Biochemist: The target is the protein component of ribonuclease P from an Acidobacteriota bacterium: MKPQKLRNSKQFRRVYDHGKRFHAPYFSIFFLSNEEAVQRIGITVTRKIGSAVVRNRCKRRLREIIKQYFPAVTGDCEWEKIGLDMVINVRSSFIDSSFDELKKSFSKVVDRYYLSVFDEQQKKAVNEECE

The starting nanobody, numbered sequentially along its chain, is: QVQLQESGGGLVQPGGSLRLSCSASGSFSSFNTMGWYRQALGKQRELVANINSDGRTNYIDSVKGRFTISRDNAKNMVYLQMNSLKPEDTAVYFCNAADLERYGLFRIKHYWGQGTQVTVSS

Backbone model:
């Protein structure tokens, strides 16, 4: 299933205001869990990064990384889905880095966040028997 | 696909001990949690203890200090050492594995064993 796009400034602001920020060499990512079992992604490439041509190239490369991380699957089995909103801010070091380095770095950060949500859900399941 | 097979259940007197084992066959992703659930007669299934792939453990309060969960990642085994058993520990115990699929779009797949009976009675 493809990730959705964050569509408006209100959705971006909510992720910036309430999300958890992770720093990586080529980007920083704000993560905010959601209760809708969906993935929403926003991309920010500021004018500091370069010309419109440079910024558009960054966006295209990052979208391909996202597509490969979130492959289109037809899985409608008994999977439990983790909902997530994220905003990705591109750093200038992204511009001249190899696709493989960018992909590995993205996967490392995003995997860490999903693992943290997974671990918290497993703790929460243990504690919820106490109601 | 992952298959779980439990062993080690049985009848024991109060204060006794049992060790449950669960072997996992097949392949997990890089991120998983294995654990034990129990279901007493007429009650809902409850988590007892779990252990993450990095070795971090969680227990429900009623078993802390009495039960110890451990795993051997090389053998794909998880164990529950149950000491100082009480009649209220009587239940069917189920092995569980929760696998977080990295390529599965943030999905958790749950795998279950068939269960093993633990009975604590004089």

Where do they meet?

Structural biologist: The binder's CDR3 lies along a target loop running from Glu78 to Ile82, and joins CDR1 against a target helix bearing Tyr114, Leu115 and Phe118. All structures and binding outcomes here are computed, not measured.

Biochemist: What's the verdict on Glu101 to Arg with Leu105 to Gly, in CDR3?

Structural biologist: Much tighter predicted binding, so this becomes the baseline. Arg101, like the glutamate, rests against the target's Trp79, but a positive charge may better suit that ring and its acidic neighbours. Leu105 had no steady contact, while glycine grazes the target's Tyr69, Phe70 and Tyr114. Other CDR3 contacts shift too, perhaps because glycine lets the loop resettle. Neither mutation can take sole credit.

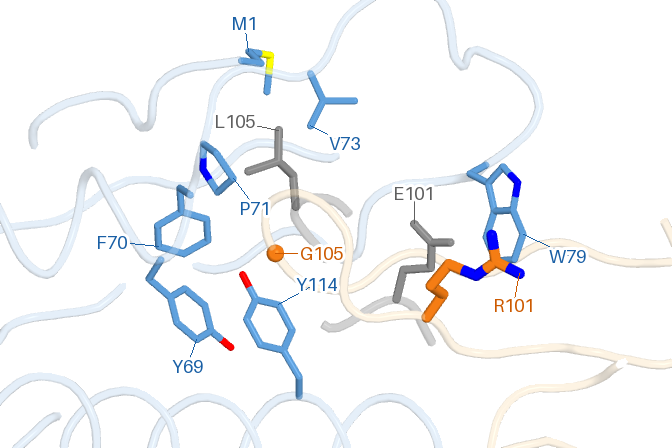
Leu105 to Gly and Glu101 to Arg near the target's Tyr69, Phe70, Trp79 and Tyr114, with old side chains gray, new ones orange and target residues blue. These views use one predicted model apiece and draw its polar contacts as dashes; the discussion ignores those that don't recur across predictions.

Biochemist: Does Phe106 to Tyr, in CDR3, enhance affinity over the baseline?

Structural biologist: Yes, predicted affinity rises, and we keep it. The residue retains its backbone hydrogen bond with the target's Ile82 and its packing against Asp111 and Tyr114. The added hydroxyl can hydrogen-bond to Asp111, which probably explains the gain.

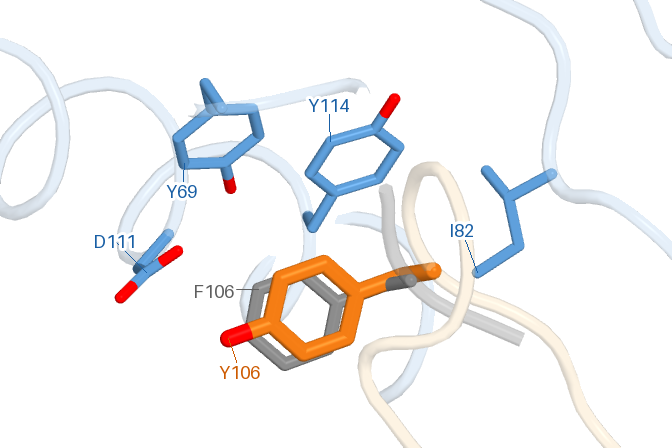
Phe106 to Tyr with the target's Ile82, Asp111 and Tyr114.

Biochemist: Could Asn50 to Gly in CDR2, with Asp99 to Leu in CDR3, tighten the hold?

Structural biologist: No, the modelled hold is looser, so the baseline stays. Glycine loses Asn50's hydrogen bond to the target's Gln122 backbone, though the binder's Tyr37 picks one up. Leu99 touches the target's Trp79 as aspartate did, but without the charge. Either mutation could be responsible.

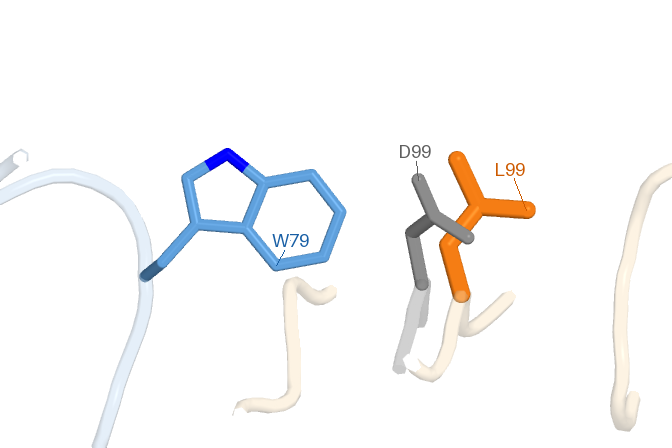
Asp99 to Leu beside the target's Trp79.

Biochemist: Good or bad for binding: Asn50 to Asp, with Arg102 to Leu and Arg107 to Lys in CDR3?

Structural biologist: Very bad in the prediction, with no reliable pose, so we drop them. Leucine cannot reproduce Arg102's salt bridge to the target's Asp111, and aspartate lacks the amide that could donate to Gln122's backbone. Lysine keeps the charge Arg107 held near the target's Lys81. The individual effects can't be separated.

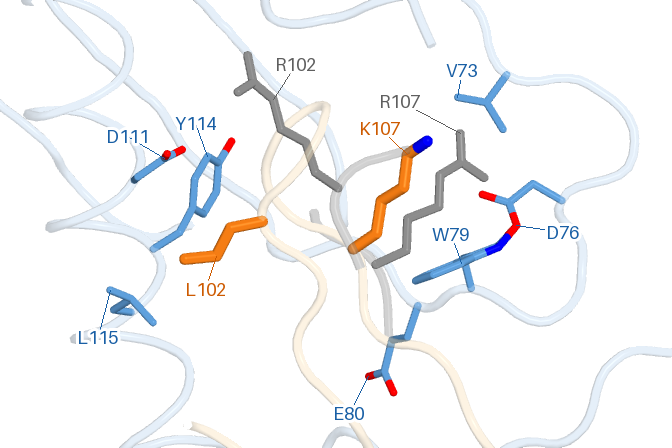
Arg107 to Lys and Arg102 to Leu with the target's Trp79, Glu80 and Asp111.

Biochemist: Asp99 to Asn alone: tighter, looser or the same?

Structural biologist: Looser, as modelled, and not kept. Both residues touch the target's Trp79, so contacts don't explain it. The negative charge might help organize an arginine-rich CDR3.

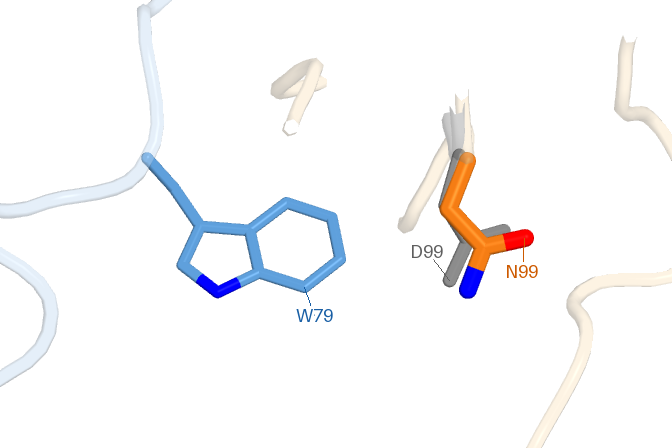
Asp99 to Asn beside the target's Trp79.

Biochemist: Does Tyr59 to Asn, in CDR2, raise affinity?

Structural biologist: No, computed affinity is comparable, and Tyr59 stays. The tyrosine has no steady contact and asparagine only brushes the target's Val126, suggesting a peripheral position.

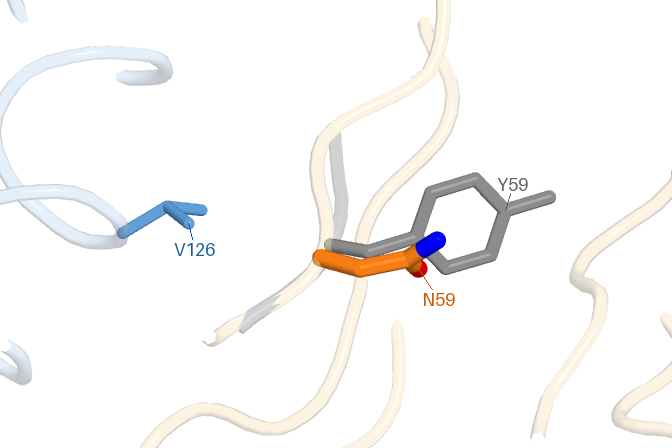
Tyr59 to Asn near the target's Val126.

Biochemist: Could Asp99 to Glu with Leu100 to Gln, in CDR3, give a firmer grip?

Structural biologist: No, the predicted grip is far weaker, with no trustworthy pose, so both go. Leu100 sat against the target's Leu115 and Phe118, a greasy patch likely to suit polar glutamine poorly. Glutamate preserves the charge beside the target's Trp79, but its extra length may also cost something.

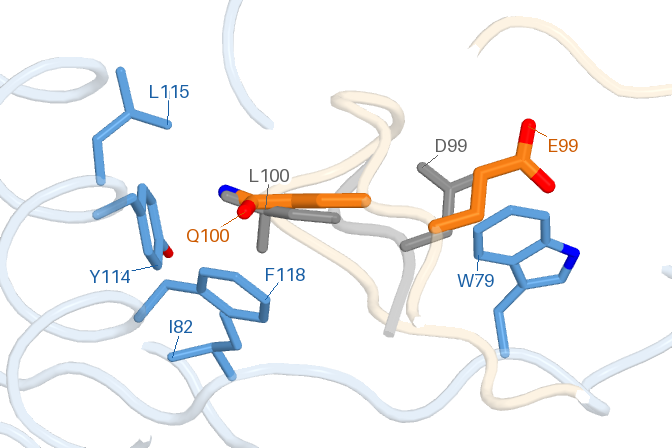
Leu100 to Gln and Asp99 to Glu with the target's Trp79, Leu115 and Phe118.

Biochemist: Is Asp99 to Asn with Ile108 to Pro, in CDR3, good or bad?

Structural biologist: Very bad for predicted binding, and discarded, with no dependable pose. Ile108 packed against the target's Ile82 and Phe118 and shared a backbone hydrogen bond with Glu80. Proline lacks a backbone NH and restricts the chain, so it probably disrupts that pairing, adding to the cost of Asn99.

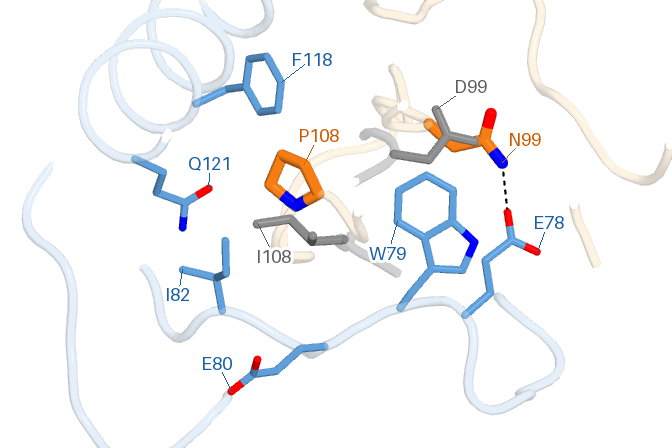
Ile108 to Pro and Asp99 to Asn with the target's Trp79, Glu80, Ile82 and Phe118.

Biochemist: Your verdict on Asn32 to Val in CDR1 with Arg56 to Asn in CDR2?

Structural biologist: About the same predicted binding, so the baseline stands. Asn32's faint touch on the target's Phe118 disappears, as does Arg56's salt bridge to Asp119, while the binder's Thr33 gains contact with Phe118. That bridge may be worth little, or its loss may be offset.

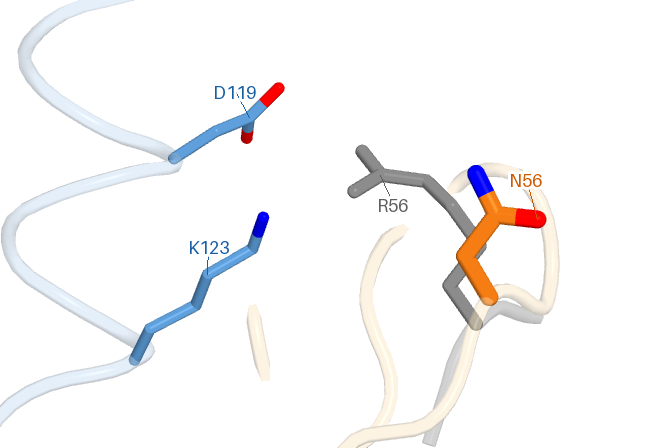
Arg56 to Asn near the target's Asp119 and Lys123.

Biochemist: Does Gly104 to Ser with Ile108 to Tyr, in CDR3, improve affinity?

Structural biologist: Yes, modelled affinity improves, giving a new baseline. Glycine merely skimmed the target's Phe70, Pro71 and Val73; serine settles against them and hydrogen-bonds to Pro71's backbone. Tyr108 preserves isoleucine's backbone bond and hydrophobic packing, and adds a hydrogen bond to the target's Gln121. Both plausibly help.

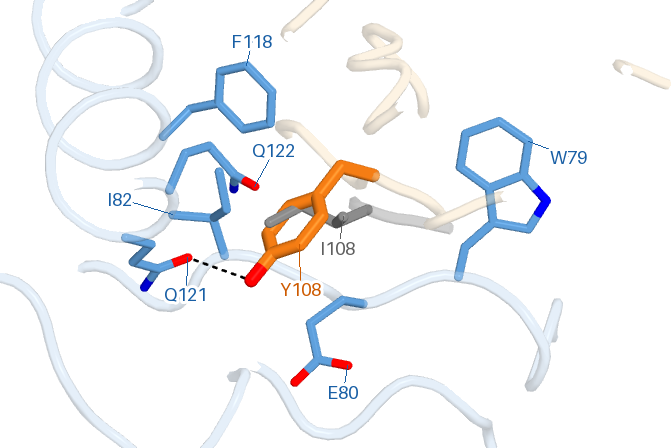
Ile108 to Tyr among the target's Glu80, Ile82, Phe118 and Gln121.

Biochemist: Could Phe28 to Thr in CDR1, with Asp99 to Ser and Arg107 to Tyr, strengthen the hold?

Structural biologist: No, the computed hold weakens, so none is kept. Position 28 has no steady contact either way. Tyr107 still lies against the target's Trp79 and Lys81, without the like charge. Ser99 sits closer against Trp79 but gives up aspartate's charge, and Tyr108 loses its bond to the target's Gln121. Either loss might contribute.

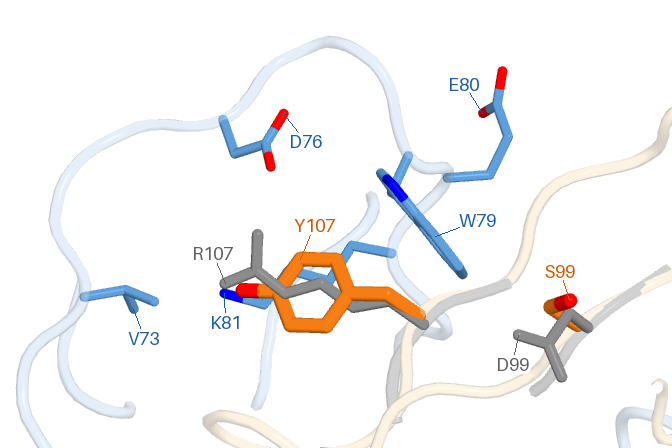
Arg107 to Tyr and Asp99 to Ser with the target's Trp79, Glu80 and Lys81.

Biochemist: Good or bad: Tyr103 to Gly, Arg107 to Tyr and His110 to Arg, all in CDR3?

Structural biologist: Good, by prediction, and all three join the baseline. Tyr107 keeps its packing while presumably relieving repulsion from the target's Lys81. Arg110 hydrogen-bonds to the target's Gln122, as histidine did. Gly103 gives up packing on the target's Val73, but may free the loop: the binder's Arg102 and Ser104 gain hydrogen bonds to the backbones of the target's Tyr69 and Met1, respectively. Tyr107 also appeared in a weaker design, so its own contribution is uncertain.

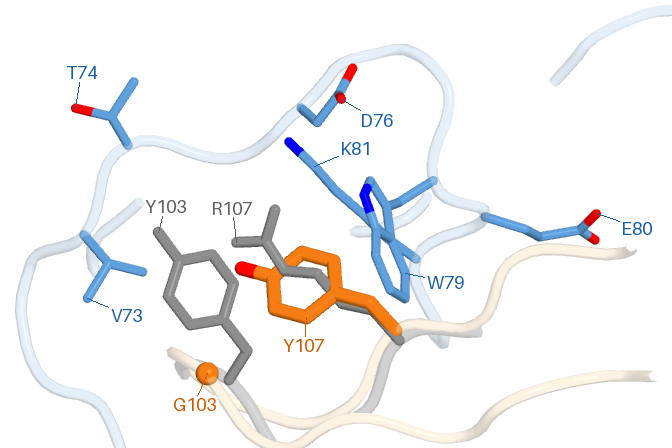
Arg107 to Tyr and Tyr103 to Gly with the target's Val73, Trp79 and Lys81.

Biochemist: Tighter or looser with Asn52 to Tyr and Arg56 to Tyr in CDR2, plus Lys109 to Met in CDR3?

Structural biologist: Far looser in the model, with no credible pose, so we drop them. Arg56 and Lys109 formed salt bridges with the target's Asp119 and Glu78, respectively, which neutral replacements cannot make. Since Arg56 was replaced earlier without net cost, I suspect the loss of Lys109, or crowding by two rings near Asp119.

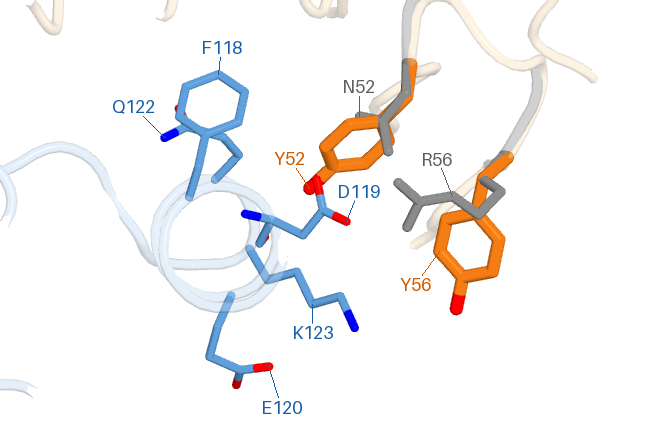
Asn52 to Tyr and Arg56 to Tyr, laid onto the earlier design's pose, near the target's Phe118, Asp119 and Lys123.

Biochemist: Does Asn58 to Phe in CDR2, with Tyr107 to Phe, enhance affinity?

Structural biologist: No, predicted affinity falls, and the baseline remains. Position 58 still touches the target's Lys123, and 107 its Trp79 and Lys81. The binder's Ser104 slips off the target's Phe70, but the contacts offer no clear explanation.

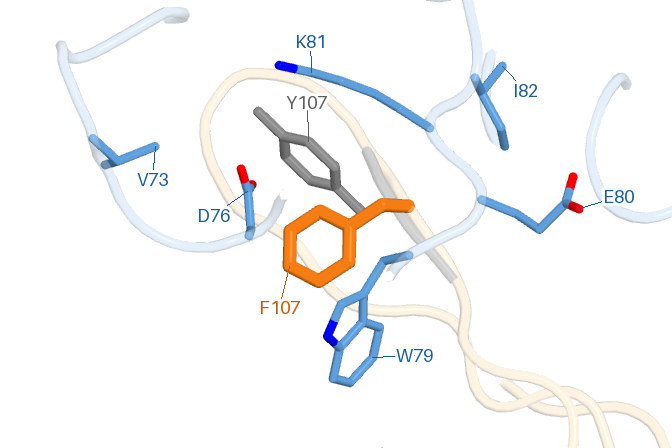
Tyr107 to Phe beside the target's Trp79 and Lys81.

Biochemist: Could Asn50 to Ser with Arg102 to Ile tighten the hold?

Structural biologist: No, the modelled hold is much looser, so neither stays. Serine loses the hydrogen bond to the target's Gln122 backbone. Isoleucine loses Arg102's packing and hydrogen bond at the target's Tyr69, and only grazes Asp111. Both may be too short, and the binder's Ser104 also lets go of the target's Met1 and Phe70.

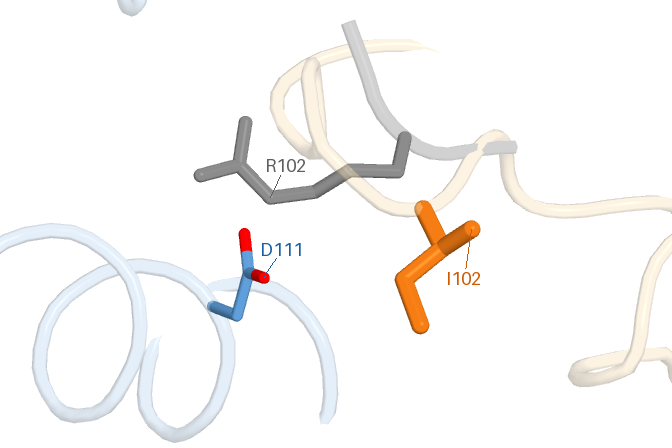
Arg102 to Ile near the target's Asp111, with the old binder laid onto the new pose.

Biochemist: Which design comes out best?

Structural biologist: The one carrying Arg101, Gly103, Ser104, Gly105, Tyr106, Tyr107, Tyr108 and Arg110, all in CDR3. It has a confidently modelled interface and is predicted to bind far better than the start: QVQLQESGGGLVQPGGSLRLSCSASGSFSSFNTMGWYRQALGKQRELVANINSDGRTNYIDSVKGRFTISRDNAKNMVYLQMNSLKPEDTAVYFCNAADLRRGSGYYYKRYWGQGTQVTVSS

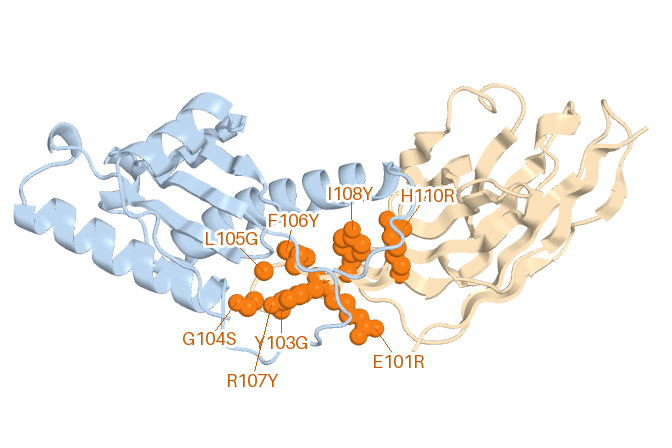
The whole final complex, target pale blue and binder pale orange, with side chains that differ from the start as orange spheres.

Biochemist: What does this target want from a binder?

Structural biologist: The predictions favor a CDR3 whose backbone pairs with the target's Ile82 and Glu80 through positions 106 and 108. Tyrosines suit both, packing while hydrogen-bonding to the target's Asp111 and Gln121. The clearest single gain is Tyr106.

With less certainty, since mutations came in groups, they favor small residues at 103 to 105, Arg101 and Tyr107 against the target's Trp79, hydrophobic Leu100 against its Leu115 and Phe118, and Lys109 opposite its Glu78. Asn50 and Arg102 look worth preserving for their hydrogen bonds to the target's backbone.

They disfavor replacing Asp99, even with asparagine, and hint against proline at 108, a polar residue at 100, and bulky rings together at 52 and 56.